# Substitutions in a nanobody against an Actinomycetes ATP-binding protein

Target, an ATP-binding protein from Actinomycetes (possibly a single domain): MRASAAYDGSESIGEARAVASDFLARVHAESGAAVGPDLGLVLPLVVSELVTNVRKYAPGPYMLELELVHDGLEVSVWDSDPALPAVREHDPTRIGGHGLEIVTAVATSLRMRRESVGKRLTATLPLR

Starting nanobody, numbered sequentially like the target: QVQLQESGGGLVEAGGSLRLSCLGSGLTSKSYIMGWFRQAPGKEREFVASISSGGDHTNYADSVKGRFTISRDNAKNTVYLQMSSLKPEDTAVYYCAGFFPDRGLVWGQGTQVTVSS

Predicted structure:
Amino acid sequence: MRASAAYDGSESIGEARAVASDFLARVHAESGAAVGPDLGLVLPLVVSELVTNVRKYAPGPYMLELELVHDGLEVSVWDSDPALPAVREHDPTRIGGHGLEIVTAVATSLRMRRESVGKRLTATLPLR
Amino acid sequence: QVQLQESGGGLVEAGGSLRLSCLGSGLTSKSYIMGWFRQAPGKEREFVASISSGGDHTNYADSVKGRFTISRDNAKNTVYLQMSSLKPEDTAVYYCAGFFPDRGLVWGQGTQVTVSS
């Protein structure tokens, strides 16, 4: 089970959350699996943080993909900037607004992969 | 099934202009984003410009802002890149790209643009 959407950056983040909410409703209806109440809160949060990160740092379009897998729910965002967030800037870092820290706190894993063009970040969320 | 075909590349002198076209066929989505990317020799493919499905929102890489204009004619399933004030560093293979919700990212074959000094 999979859902995807493409965005040019003019759309609200709420549109991405709506895709996630619709996908979760389908998972409930089709899988019959007990989906924990936390996933209804965590999935929109992760989508919001990944999309916010892309909109701040990468030019051009981005793509959101959601997929039900054996070990949970994969949320991935592709964007056109091949630079991985931690490599691109010196981190003076004390941070404010590092959505990726929030994602790593709630996801089972967060993977970052350069593709032939751009990059893809994939978070895996537990189903229950 | 979705195919994108670029045209309009060629050799042009620095300071010159060139217009690229991208014709789409097999289009199944009602709404899709189109863009242009380029790959110079020895470099990675990089974003150049994109345009929303309705044509009302555009994005440009900083290196081409003010010099390049993306547009689309949905009646002809065609996207254009008007390039002006061309520089030798604009030399690259230019790829049309389509962002389709149901298919992901689809690439054209590429068209060579060479800017001589």

All structures and binding effects described here are computed predictions, not measurements.

## S52N+P101R

The predictions mark S52N+P101R as a loss for binding relative to the starting design, which serves as the first lead. In that design, Ser52 of CDR2 grazes target Asp8, and Pro101 of CDR3 makes a backbone hydrogen bond to target Ser4. The mutant cannot be placed confidently on the target, and the effects of its two substitutions cannot be separated.

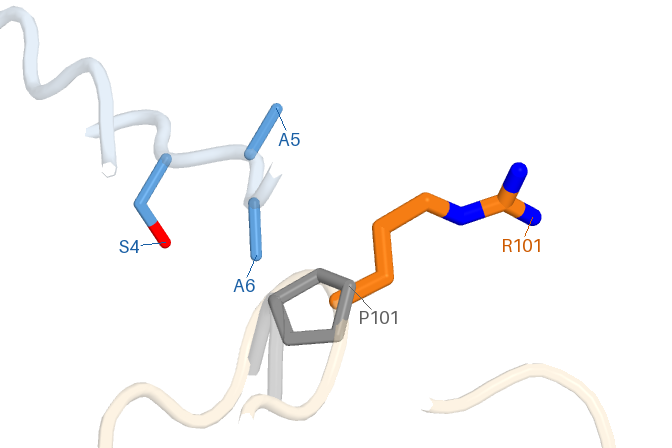
P101R near target Ser4, Ala5 and Ala6, with the old side chain gray, the new one orange and target residues blue. These views use one predicted model apiece and draw its polar contacts as dashes; a bond that most other predictions lack is treated as absent in the text.

## F99Y

It seems from the modelling that F99Y is highly unfavorable to binding. Phe99 in CDR3 rests against target Pro61, Met63 and Trp78, a largely nonpolar patch. Tyrosine keeps the ring but adds a hydroxyl, which may lack room or a hydrogen-bonding partner there. No reliable complex emerges.

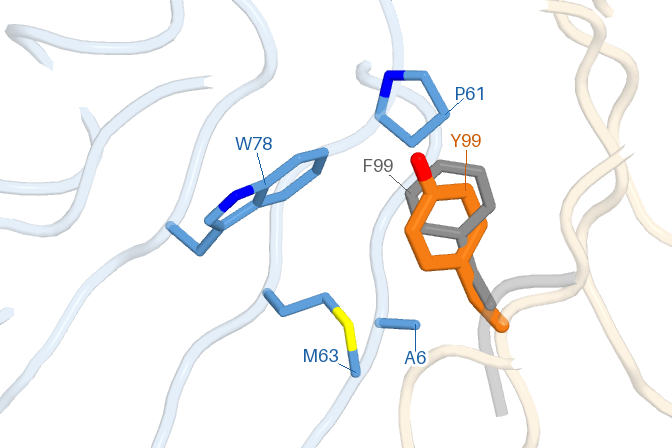
F99Y overlaid on the lead's pose, with target Pro61, Met63 and Trp78.

## P101I+L105Y

With P101I+L105Y included, the binder is expected to fall far short of the current lead. Both substitutions enlarge CDR3 side chains, one where the backbone bonds to target Ser4 and the other where Leu105 lies against target Trp78. Crowding at either site could account for the mutant's uncertain placement.

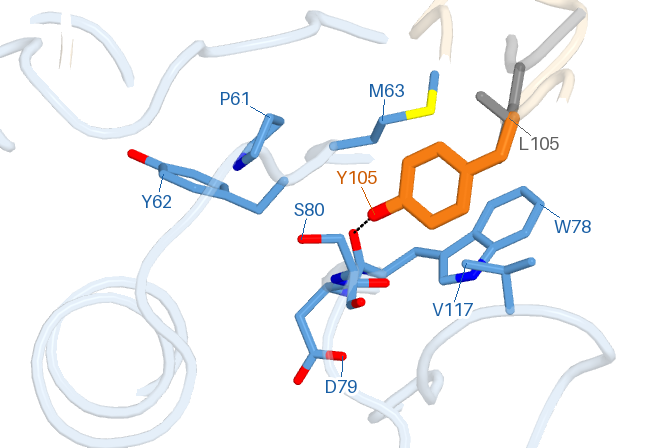
L105Y with target Met63, Trp78 and Val117.

## S50N

S50N amounts to a large predicted loss for binding. Ser50 in CDR2 sits against the ring of target Pro61, and with asparagine the binding mode is no longer well defined. The longer amide side chain plausibly needs more space than this position offers.

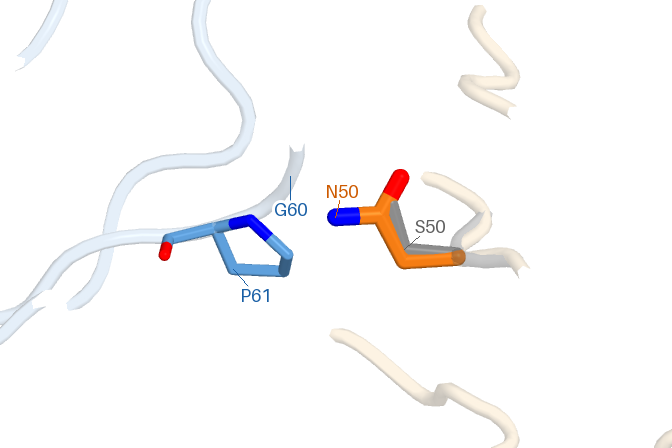
S50N overlaid on the lead's pose, with target Gly60 and Pro61.

## F100K+P101R

Placed in the current lead, F100K+P101R appears strongly unfavorable to predicted binding. Binder Phe100 has only marginal contact with target Met63, while its neighbor Pro101 bonds to target Ser4. Two long, cationic side chains replace nonpolar ones in CDR3, and no dependable pose results. P101R is common to both paired mutants that have lost ground through this position with arginine, but it is isolated in neither.

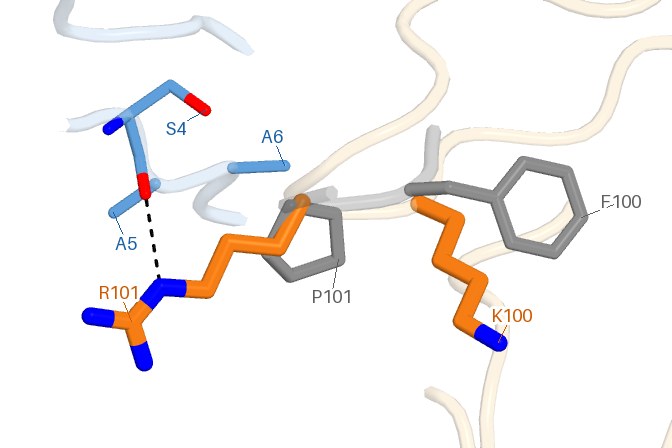
F100K+P101R near target Ser4, Ala5 and Ala6.

## F99M+G104R

As long as it carries F99M+G104R, the binder is predicted to underperform the current lead by a wide margin. Methionine removes the flat ring that meets target Pro61, Met63 and Trp78. Arginine adds bulk and charge where CDR3 Gly104 just brushes target Met63, and may also restrict the loop's backbone. Either substitution could explain why the complex is unresolved.

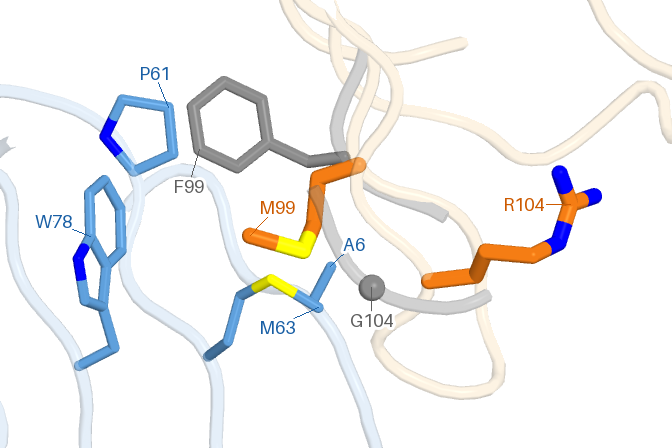
F99M+G104R overlaid on the lead's pose, with target Pro61, Met63 and Trp78.

## I33L

By computation, I33L is a major loss for binding. Ile33 in CDR1 nestles against target Ala6, Tyr7, Asp8 and Pro61, bridging two segments of the target chain. Leucine has the same size and similar hydrophobicity, yet gives no trustworthy pose. The fit therefore probably depends on shape, including isoleucine's branch close to the backbone.

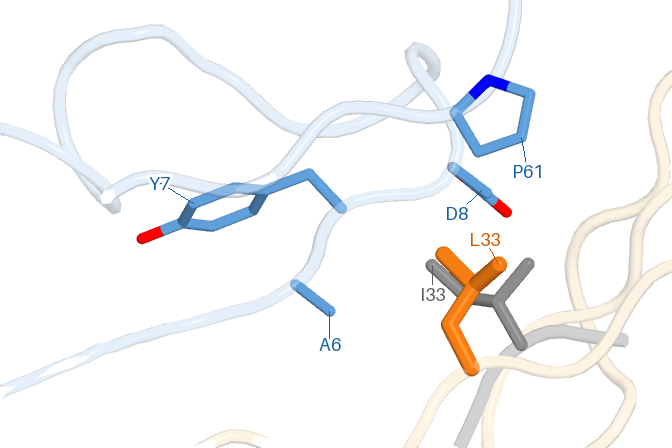
I33L with target Ala6, Tyr7, Asp8 and Pro61.

## P101K

P101K seems, in the predictions, to be very unfavorable to binding. The lead's hydrogen bond from position 101 to target Ser4 uses the backbone, which lysine also has, but the mutant finds no settled orientation. This single substitution suggests that a long, charged side chain fits poorly so close to the target strand, making arginine a likely liability in the earlier pairs.

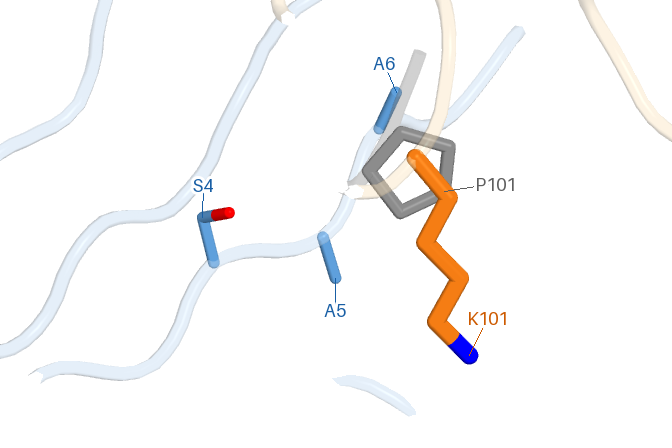
P101K near target Ser4, Ala5 and Ala6.

## S52L

A binder containing S52L is expected to trail the current lead badly. Ser52 lies at the edge of the interface, just within reach of target Asp8, and the leucine mutant's position on the target is uncertain. A bulky hydrocarbon probably makes a poor neighbor for this polar, acidic loop.

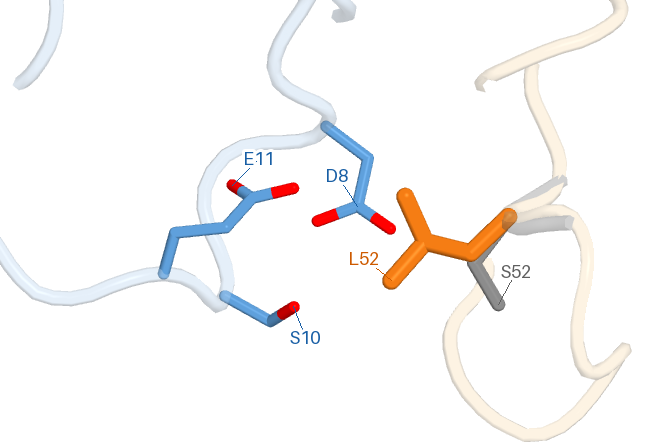
S52L overlaid on the lead's pose, with target Asp8, Ser10 and Glu11.

## K30R+S52N

The predictions mark K30R+S52N as a large gain for binding. Position 30 in CDR1 has no consistent target contact as either lysine or arginine. Asn52 lightly touches target Ser10 as well as Asp8, and nearby binder His57 gains a hydrogen bond to Asp8.

A polar amide may suit this loop and help position the histidine, although an indirect effect of Arg30 cannot be excluded. The result also points to P101R as the likelier problem in S52N+P101R. Both substitutions are carried forward as the current lead.

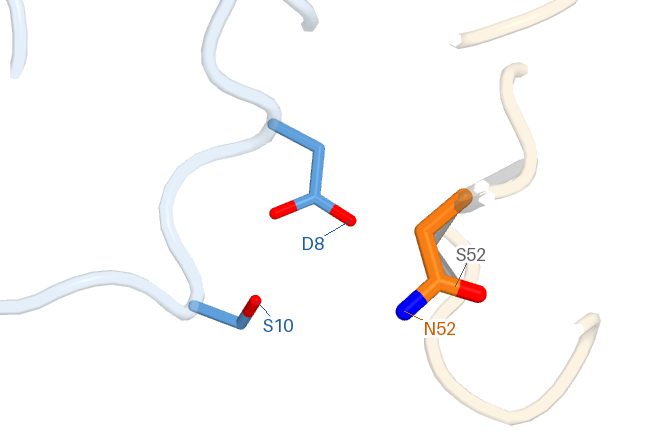
S52N with target Asp8 and Ser10.

## P101G

It seems that P101G, placed in the current lead, is favorable to predicted binding. Gly101 preserves the backbone hydrogen bond to target Ser4, and binder Asn59 in CDR2 gains contact with target Gly60. Removing the proline ring may let CDR3 settle against the strand without the bulk that lysine brings. This mutant becomes the current lead.

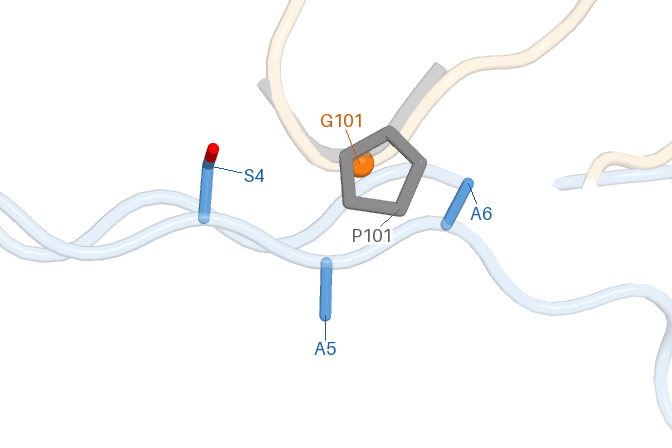
P101G near target Ser4, Ala5 and Ala6.

## F99Y with Arg30, Asn52 and Gly101

With F99Y included in this background, the binder is predicted to perform far below the current lead. Phe99 still lies on target Pro61, Met63 and Trp78, and tyrosine again leaves the complex ill defined. The repeat suggests that the hydroxyl conflicts with the patch itself, even with a more flexible residue nearby in CDR3.

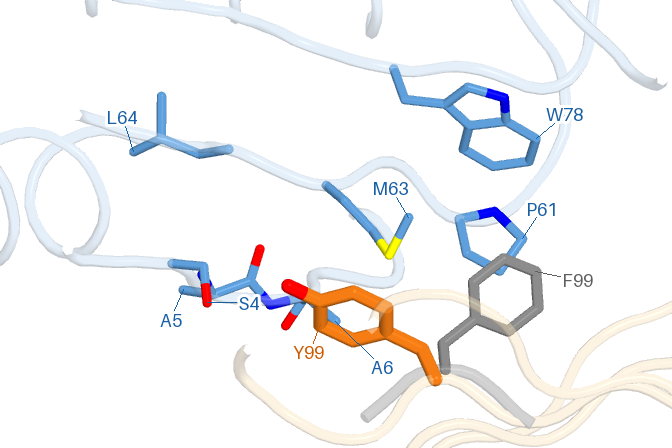
F99Y overlaid on the lead's pose, with target Ala6, Pro61, Met63 and Trp78.

## S50T

S50T registers as a large loss in computed binding. Threonine retains the hydroxyl of binder Ser50 and adds only a methyl group beside target Pro61, yet no convincing pose is found. Together with S50N, this suggests very little spare room at position 50.

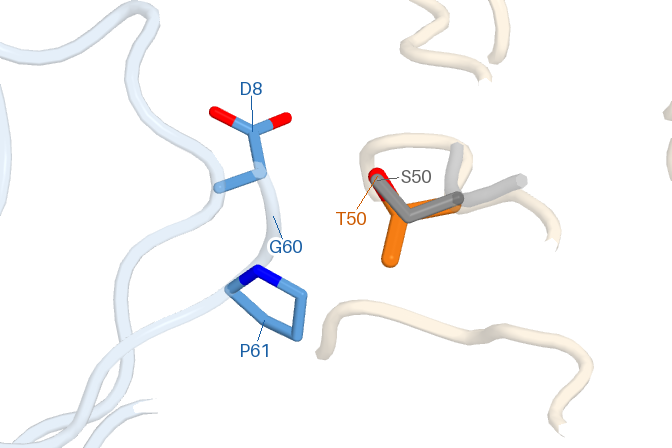
S50T with target Asp8, Gly60 and Pro61.

## S50V+H57K

S50V+H57K appears highly unfavorable to binding in the modelling, which yields no secure placement. Valine puts a branched side chain, much like threonine's, next to target Pro61. Lysine replaces the binder histidine that hydrogen-bonds to target Asp8 and rests on Asp8 and Ser10. Its charge could in principle complement the aspartate, but the likely crowding at position 50 prevents a separate assessment.

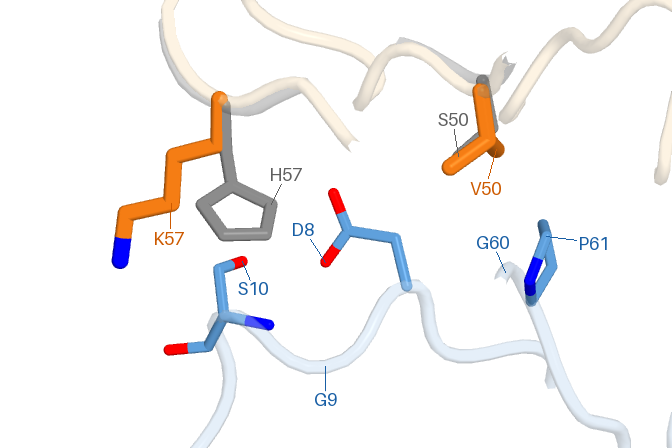
S50V+H57K overlaid on the lead's pose, with target Asp8, Ser10 and Pro61.

## G101A+L105R

As long as G101A+L105R is present, the binder is expected to outbind the current lead. Ala101 keeps the backbone hydrogen bond to target Ser4. Where Leu105 met only target Trp78, Arg105 lies along both Met63 and Trp78 and forms a salt bridge with target Glu115.

Arginine's aliphatic stem and charged tip plausibly suit this mixed surface, though the two substitutions are not separated. There are possible costs: Arg105 approaches the like charge of target Arg120, binder Ile33 loses contact with target Ala6, and binder Ser50 no longer packs against target Pro61. Both substitutions enter the current lead.

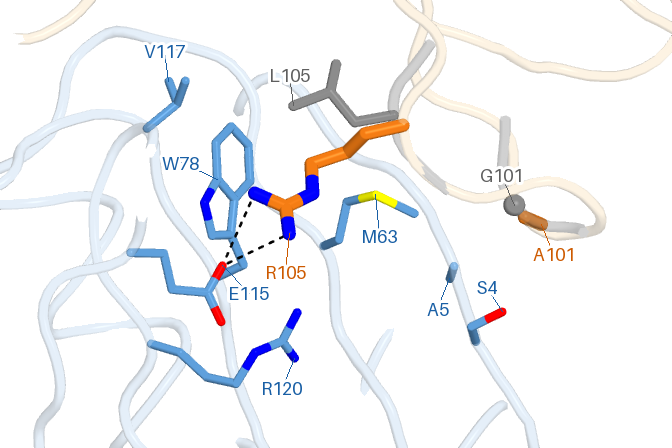
G101A+L105R with target Ser4, Met63, Trp78, Glu115 and Arg120.

## N59T

N59T is essentially neutral for predicted binding. Binder Asn59 hydrogen-bonds to the backbone of target Asp8, whereas Thr59 makes only glancing contacts with target Asp8, Pro59 and Gly60. That bond thus seems dispensable when a compact polar residue takes over. The current lead keeps asparagine.

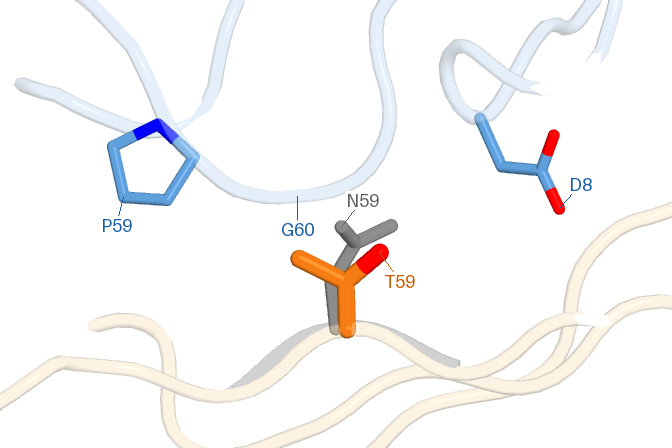
N59T with target Asp8, Pro59 and Gly60.

## I33D

In the current lead, I33D seems severely unfavorable to modelled binding. Binder Ile33 now contacts target Tyr7, Asp8 and Pro61, and the aspartate mutant has no well-supported pose. It removes a shaped nonpolar surface and would put a negative charge near target Asp8, both plausible penalties.

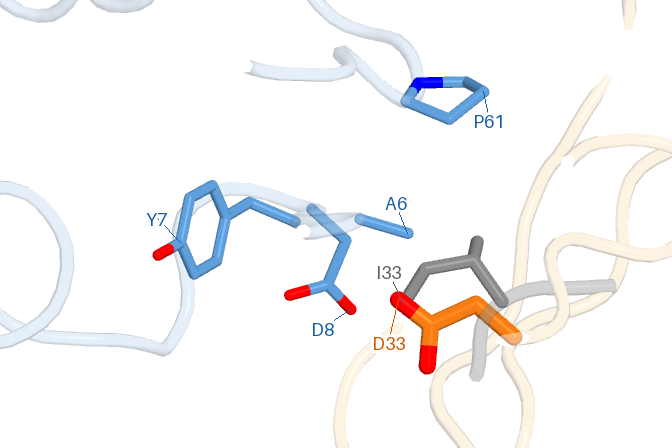
I33D overlaid on the lead's pose, with target Tyr7, Asp8 and Pro61.

## N59F

With N59F included, the binder is predicted to lag far behind the current lead, and its orientation becomes uncertain. Phenylalanine cannot make the side-chain hydrogen bond to the backbone of target Asp8. Since threonine gives up that bond at no evident cost, the bulk of the ring is the likelier cause.

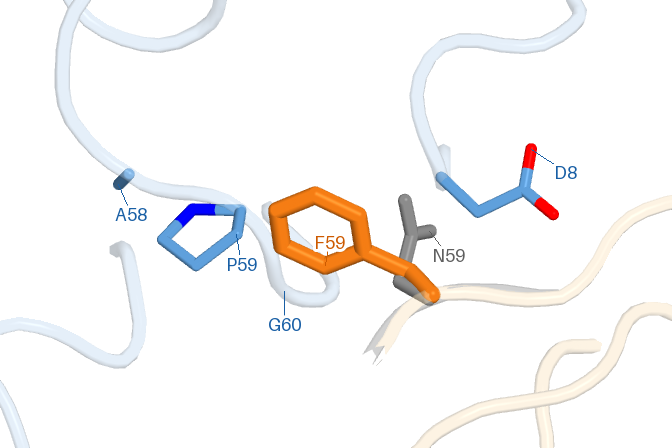
N59F overlaid on the lead's pose, with target Asp8, Pro59 and Gly60.

## The best design and what the target favors

The best design carries K30R+S52N+P101A+L105R. Its interface is modelled with confidence, and it is predicted to bind far better than the starting nanobody.

Final sequence: QVQLQESGGGLVEAGGSLRLSCLGSGLTSRSYIMGWFRQAPGKEREFVASINSGGDHTNYADSVKGRFTISRDNAKNTVYLQMSSLKPEDTAVYYCAGFFADRGRVWGQGTQVTVSS

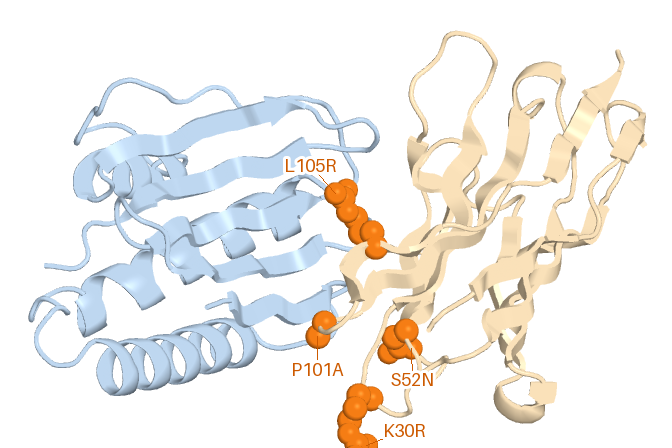
The whole final complex, with the target pale blue, the binder pale orange and side chains that differ from the start as orange spheres.

The predictions favor a closely fitted nonpolar center, with binder Ile33 against target Tyr7, Asp8 and Pro61, and binder Phe99 against target Pro61, Met63 and Trp78. Framework residues extend the interface, although none is varied here. Binder Phe37, Arg45 and Trp107 surround target Val117, binder Phe47 covers target Pro59 through Pro61, and binder Glu44 forms a salt bridge with target Arg114.

Along the target's Asp8 loop, the predictions favor polar CDR2 residues: His57 as a hydrogen-bond partner, asparagine or threonine at 59, and Asn52, whose gain comes jointly with Arg30. In CDR3 they favor a small residue at 101, with its backbone bonded to target Ser4. Alanine there works well alongside Arg105, which spans the nonpolar patch and reaches target Glu115.

The predictions argue against enlarging Ser50, placing long side chains at 101 or bulky hydrophobic ones at 52 and 59, and introducing an acid at 33. Even the conservative substitutions I33L and F99Y are best avoided, as the center of this interface appears to require a precise shape as well as nonpolar chemistry.